# Minibinder variants against a Drosophila SWIM-type domain-containing protein

A loop phenylalanine, lying beside a leucine-rich helical surface, marked the binding site on the SWIM-type domain-containing protein from Drosophila. All structures and binding outcomes described here were predicted, with no affinity measurements behind them.

Target sequence (possibly one domain of the protein): MFITAERAELFIELSALLGEDLLERALRLLDEWSFIIYYTADRLRSIAELSSKRNLAHVVRVVPGVNYCKCRYFQRCVLQLTDKEEGVEEGEQQDQDINRSNQVSFTCEHVLAQRLHWLLNLEPRAQILTLDQFRYFHNDFYED

Starting minibinder, 63 residues: SSADVAEYLREKTQGAYNNSDSEEEFRREFERLVREWRRMGISERRIELLRFLYEFLADLFRR

Here is the predicted structure of the unmutated complex.
Amino acid sequence: MFITAERAELFIELSALLGEDLLERALRLLDEWSFIIYYTADRLRSIAELSSKRNLAHVVRVVPGVNYCKCRYFQRCVLQLTDKEEGVEEGEQQDQDINRSNQVSFTCEHVLAQRLHWLLNLEPRAQILTLDQFRYFHNDFYED
Amino acid sequence: SSADVAEYLREKTQGAYNNSDSEEEFRREFERLVREWRRMGISERRIELLRFLYEFLADLFRR
């Protein structure tokens, strides 16, 4: 993927609006991962699959247009869900000053990369699935 | 500078999200901000990029 001068100015602006670290991670996905869109036969529903070119077992699925991901970052930093922890029991009981460093946690690199893929007019490979195949991927998207 | 303006706009958008109790309230507040920003001369290109951020935040009400 080659970045033109016009796209470079876009990414400078996006970096300021979205946060440098998040944008850098998303751009790395655009460069290093493969994107495929699966559709139902009527094309009314879709799911995007992102897979690492270096390790094909690394696969993440997101639904275009939906700000949700099963990845750890989304669950812990965007949704702020943690396994079994509501709160620290008072085991520590100290008023530990926790660096609240969390800046903007509104999405993860996978969702952002998929939306950037569309914004940049990159063409993903597309595949039509049967209803059963699509349902399998859809259940995986929401499965805990 | 341009980066300072972008950071301000991001913070205002995030603040509108944080202070809203529903997607509809967030949408109304965001559209109010957009009208104000147009009067201040913020370019339509930058407003379009802010709408990109807005959509991520608005989706969080629908999860």
């Amino acid at each position: 993927m080659f970045i033109t001068a016009e796209r470079a100015e876009l990414f400078i602006e996006l970096s300021a609006l979205l946060g440098e670290d998040l944008l850098e991670r998303a751009l790395r996905l655009l460069d290093e991962w493969s994107f495929i869109i699966y559709y139902t036969a009527d094309r009314l529903r879709s799911i995007a699959e992102l897979s690492s070119k270096r390790n094909l077992a690394h696969v993440v699925r997101v639904v275009p247009g939906v700000n949700y991901c099963k990845c750890r970052y989304f669950q812990r930093c965007v949704l702020q869900l943690t396994d079994k922890e509501e709160g620290v029991e008072e085991g520590e009981q100290q008023d530990q000053d926790i660096n609240r460093s969390n800046q903007v946690s509104f999405t993860c690199e996978h969702v952002l990369a998929q939306r950037l893929h569309w914004l940049l007019n990159l063409e993903p490979r597309a595949q039509i699935l049967t209803l059963d195949q699509f349902r399998y991927f859809h259940n995986d998207f929401y499965e805990d | 500078s341009s980066a300072d303006v972008a950071e301000y706009l991001r913070e205002k958008t995030q603040g509108a999200y944080n202070n809203s109790d529903s997607e509809e309230e967030f949408r109304r507040e965001f559209e109010r901000l957009v009208r104000e920003w147009r009067r201040m001369g913020i370019s339509e290109r930058r407003i379009e990029l802010l709408r990109f951020l807005y959509e991520f935040l608005a989706d969080l009400f629908r999860r």

That phenylalanine, target Phe106, met Leu53, Phe56 and Leu57 of binder helix 3. The same helix formed salt bridges with target Glu13 and Arg115, while binder helix 1 lay against target Ala16 and Leu17. Each round mutated the binder, starting from the best design so far.

Round 1. R10W/L49E/F56L altered both contacting helices. Binder Arg10 had touched target Ala16 and Leu17, Leu49 had rested on the same target helix, and Phe56 had sat among target Asn67, Phe106, Thr107, Val111, Leu112 and Arg115. The variant ranked worse. It could not be placed reliably on the target, and the mutations' separate effects were unresolved.

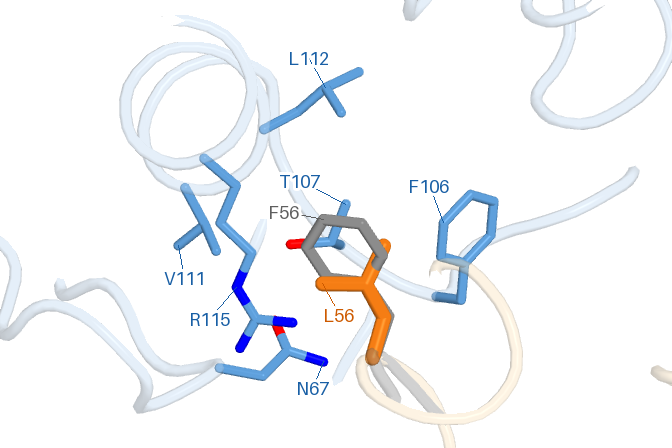
F56L, overlaid on the earlier pose, with the old side chain gray, the new one orange, and target residues including Phe106, Leu112 and Arg115 blue. Throughout, dashed lines are the polar contacts of just the one model drawn; only those that persist from model to model count as bonds in the text.

Round 2. L60S put serine near the end of helix 3, where binder Leu60 had contacted target Val78. Computed binding went down, and the binder's position became uncertain. A small polar side chain probably could not cover the valine as leucine had.

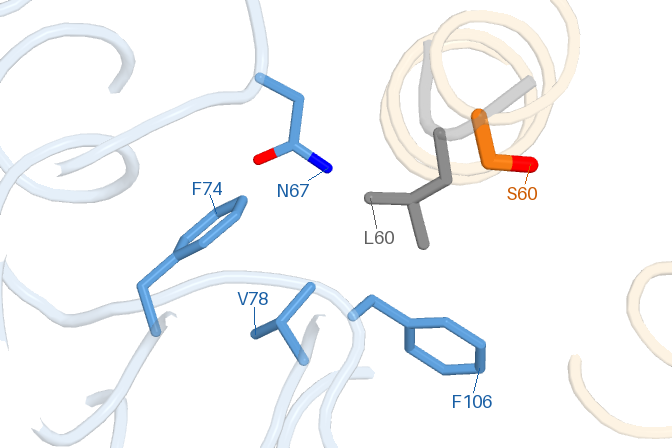
L60S with target Asn67, Phe74, Val78 and Phe106.

Round 3. In helix 1, E7V replaced a glutamate that only grazed target Ala16. The ranking was essentially unchanged, and the mutation was not kept. Valine made equally little contact, suggesting that neither side chain contributed much.

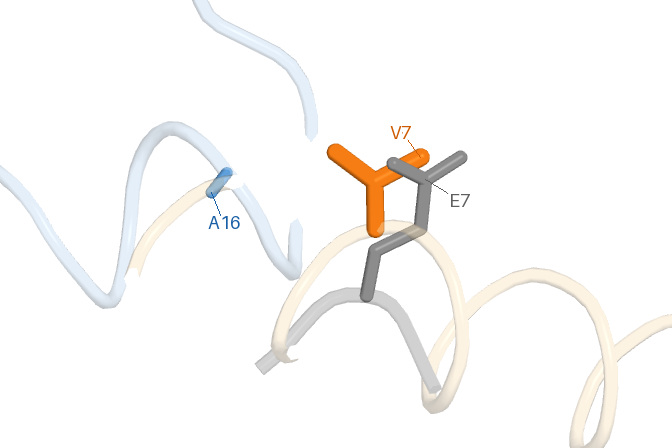
E7V beside target Ala16.

Round 4. A3I/A6N/F56I changed binder Ala3, marginally in contact with target Ala16; Ala6, against target Ala16 and Leu17; and Phe56, between target Phe106 and Arg115. The combination was predicted to impair binding and gave no dependable arrangement. Crowding at position 6 or loss of the aromatic ring could have contributed, but neither was isolated.

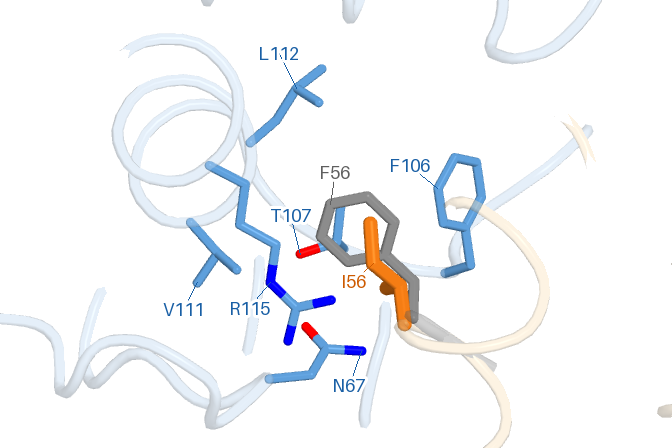
F56I, overlaid on the earlier pose, among target Asn67, Phe106, Val111 and Arg115.

Round 5. L53Q introduced an amide in the middle of helix 3, where leucine had joined target Leu18 and Phe106. Predicted affinity fell, leaving the new contacts undetermined. Glutamine was probably costly to bury between side chains that offered no hydrogen-bond partner.

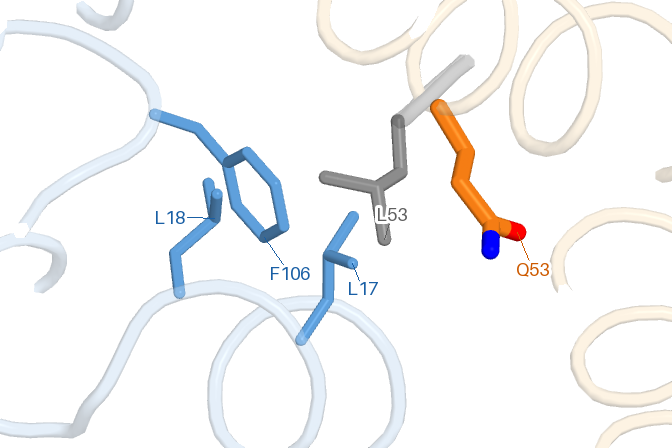
L53Q with target Leu17, Leu18 and Phe106.

Round 6. F56Y added a hydroxyl to the binder ring that nestled against target Phe106, Thr107, Val111 and Leu112. The modelled interface deteriorated, and no trustworthy placement emerged. Sensitivity to so small an addition suggested a snug pocket with little room for a polar group.

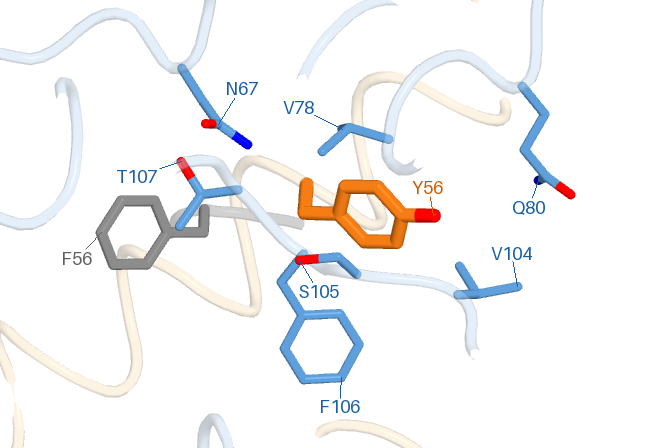
F56Y with target Asn67, Val78, Phe106 and Thr107.

Round 7. R10K exchanged one basic residue for another. Binder Arg10 had hydrogen-bonded to the backbone of target Ala16 and leaned on Leu17. Computed binding held about level, so arginine stayed. Lysine lost the hydrogen bond but kept target Leu17 and reached Phe106, as did binder Gln14. Gains and losses across the interface apparently balanced.

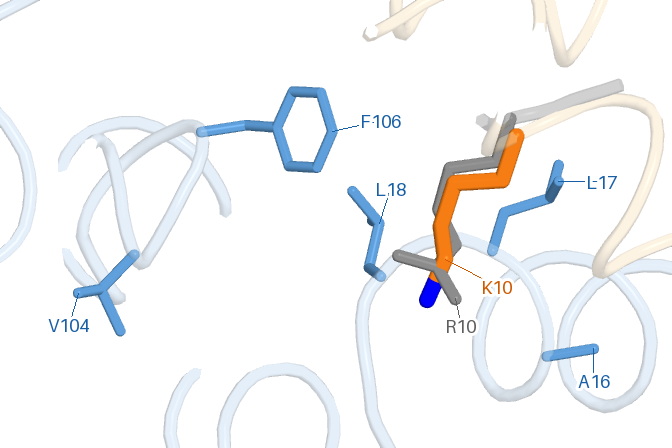
R10K near target Ala16, Leu17 and Phe106.

Round 8. L49R placed a charge on helix 3 where leucine had fitted against target Leu10, Glu13, Leu14 and Leu17. This design ranked worse and lacked a well-defined complex. Although target Glu13 offered an opposite charge, the surrounding leucines probably made the site too nonpolar for arginine.

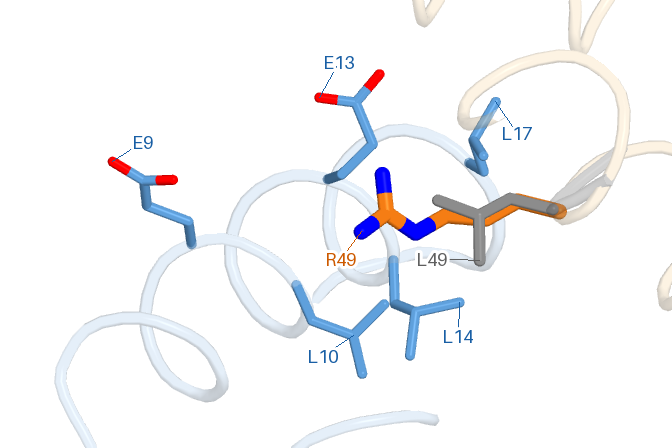
L49R, overlaid on the earlier pose, with target Leu10, Glu13, Leu14 and Leu17.

Round 9. L57V shortened a helix 3 side chain that touched target Phe106. Predicted affinity scarcely moved, and leucine was retained. Valine still reached the ring, amid some repacking elsewhere, so a smaller hydrophobic residue appeared sufficient.

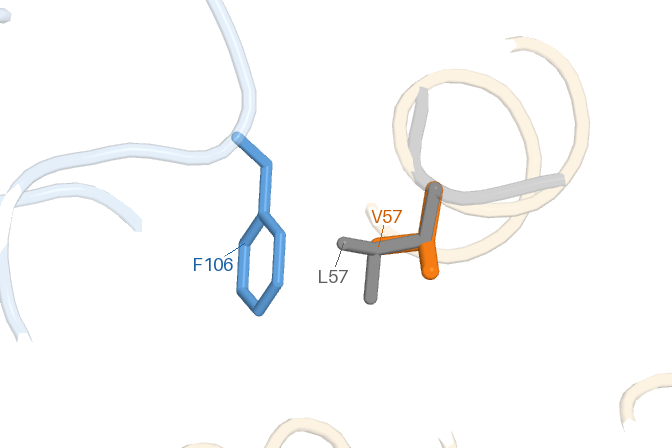
L57V beside target Phe106.

Round 10. R10L substituted leucine for the binder arginine that engaged target Leu17 and the Ala16 backbone. Computed binding dropped, with no reliable contacts to inspect. Since lysine had been tolerated, length or positive charge probably mattered more than that particular hydrogen bond.

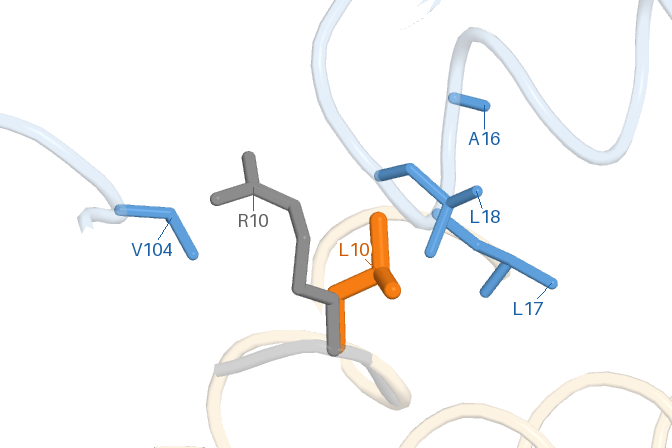
R10L, overlaid on the earlier pose, near target Ala16, Leu17 and Leu18.

Round 11. R10A/Q14M/F56L truncated binder Arg10 beside target Ala16 and Leu17, replaced Gln14 at the fringe of target Val104, and removed the Phe56 ring from its pocket. The modelled interface deteriorated and its geometry became doubtful. This agreed with the sensitivity of positions 10 and 56, without singling out either.

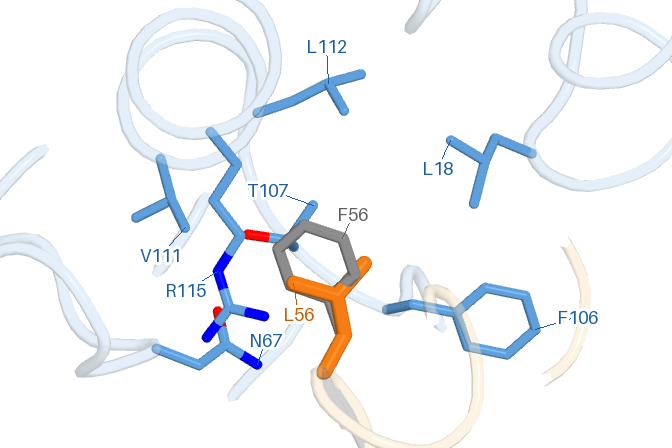
F56L with target Leu18, Asn67, Phe106, Leu112 and Arg115.

Round 12. R10K/Q14K/L60P changed the binder residues that had contacted target Ala16 and Leu17, brushed Val104, and covered Val78, respectively. Predicted affinity fell, and the binder had no clear placement. With R10K neutral alone, proline was a plausible cause because it disrupts helices, although Q14K could not be excluded.

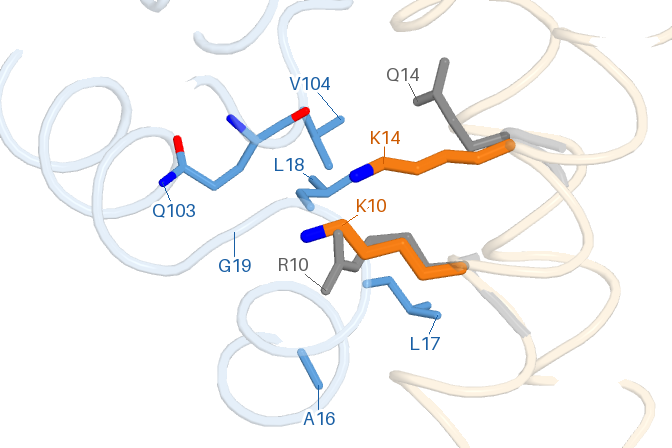
R10K/Q14K, overlaid on the earlier pose, near target Ala16, Leu17, Gln103 and Val104.

Round 13. R27K/R46L/D59S involved binder Arg27, on helix 2 without a stable target contact, and two helix 3 residues. Arg46 had paired with target Glu13, while Asp59 had paired with target Arg115 and hydrogen-bonded to the backbone of target Asn67. The variant ranked worse, leaving the starting design in place. Its contacts were unresolved, and the loss of either salt bridge might have contributed.

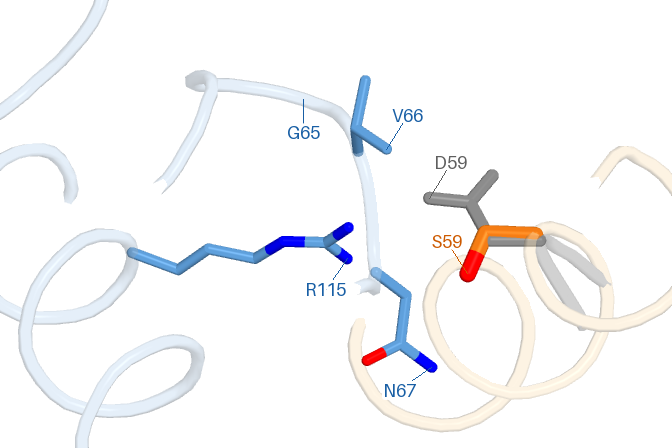
D59S, overlaid on the earlier pose, with target Gly65, Val66, Asn67 and Arg115.

Round 14. L60E introduced a carboxylate where binder Leu60 had met target Val78. The mutation was predicted to impair binding, and no credible binding mode resulted. Together with serine, glutamate pointed to a need for hydrophobic character here, since a longer polar side chain also failed to substitute.

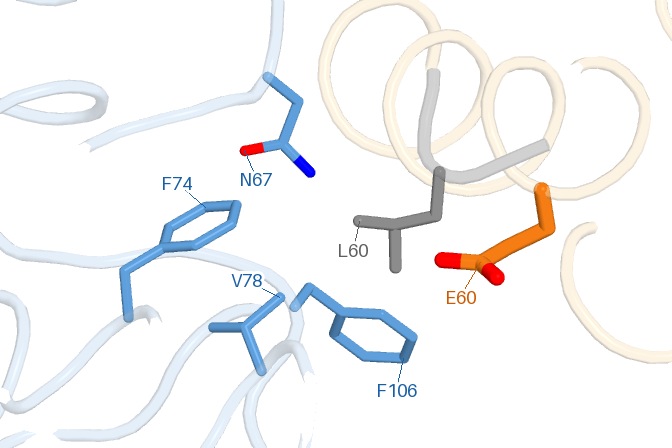
L60E with target Asn67, Phe74, Val78 and Phe106.

Round 15. R63N changed the binder's last residue, just beyond helix 3, which had rested on target Leu79. Computed binding went up, and the mutation was carried forward. Asn63 traded that contact for a hydrogen bond to the backbone of target Asn67, and the short amide may thus have secured the chain end. Among other shifts, binder Arg10 reached target Phe106 and binder Gln14 met target Val104.

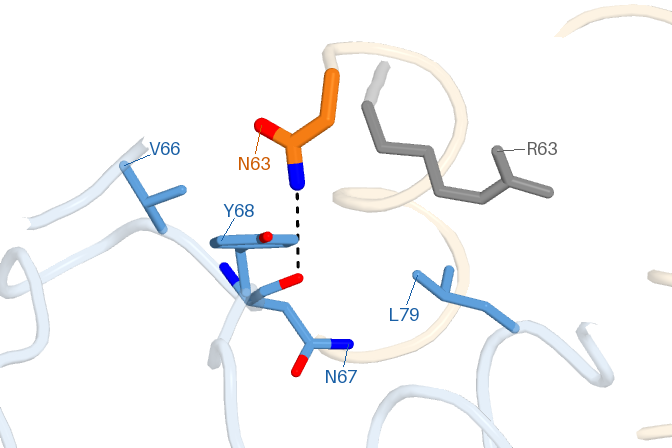
R63N with target Val66, Asn67, Tyr68 and Leu79.

Round 16. R46L, added to the R63N design, removed the binder's salt bridge from position 46 to target Glu13. This variant ranked better and became the best design so far. Leu46 lay against target Glu13, which gained a hydrogen bond from binder Ser2, and other helix 1 contacts shifted. These interactions may have outweighed the ion pair. The result made D59S the likelier liability in round 13, although the backgrounds differed.

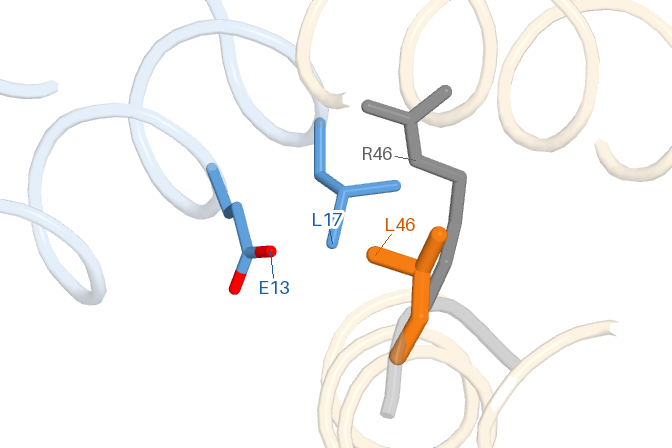
R46L beside target Glu13 and Leu17.

Round 17. E7R/Q14F/L50A was made on the R63N/R46L design, in which binder Glu7, Gln14 and Leu50 only skimmed target Ala16, Gln103 and Leu17, respectively. Predicted affinity rose sharply, and all three mutations were kept. Binder Arg7 settled against target Ala16, Phe14 covered target Val104 and Phe106, and Ala50 remained peripheral. Binder Arg10 also moved its backbone hydrogen bond from target Ala16 to Leu17. Aromatic packing on the target loop was a plausible explanation, but no variant isolated it.

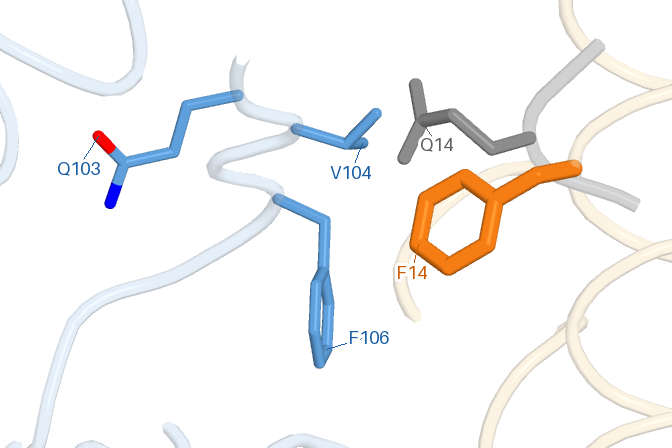
Q14F with target Gln103, Val104 and Phe106.

The best design overall carried E7R/Q14F/R46L/L50A/R63N and ranked far better than the start, with a confidently predicted interface.

Final sequence: SSADVARYLREKTFGAYNNSDSEEEFRREFERLVREWRRMGISERLIELARFLYEFLADLFRN

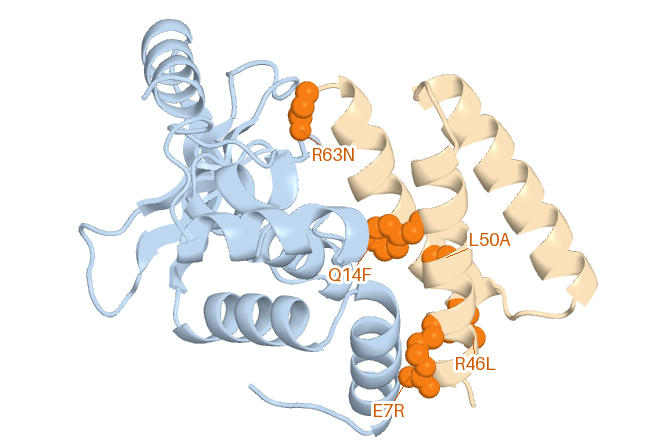
The final complex, with the target pale blue, the binder pale orange, and side chains differing from the start as orange spheres.

The predictions favored a hydrophobic face on binder helix 3: Leu49 against the target helix bearing Leu10, Leu53 between target Leu18 and Phe106, Phe56 in the pocket by target Val111 and Leu112, and Leu60 on target Val78. Binder Phe52 also packed extensively but was never varied, and position 57 accepted leucine or valine. Around this core, they favored a long basic residue at binder position 10, leucine at 46 and asparagine at 63, with Asp59 probably worth retaining opposite target Arg115. Binder Arg7, Phe14 and Ala50 were favored as a set, which extended helix 1 packing over the target's Phe106 loop. The changes to avoid, by these predictions, were polar or charged side chains at binder positions 49, 53 and 60, leucine at 10, and even an added hydroxyl on Phe56.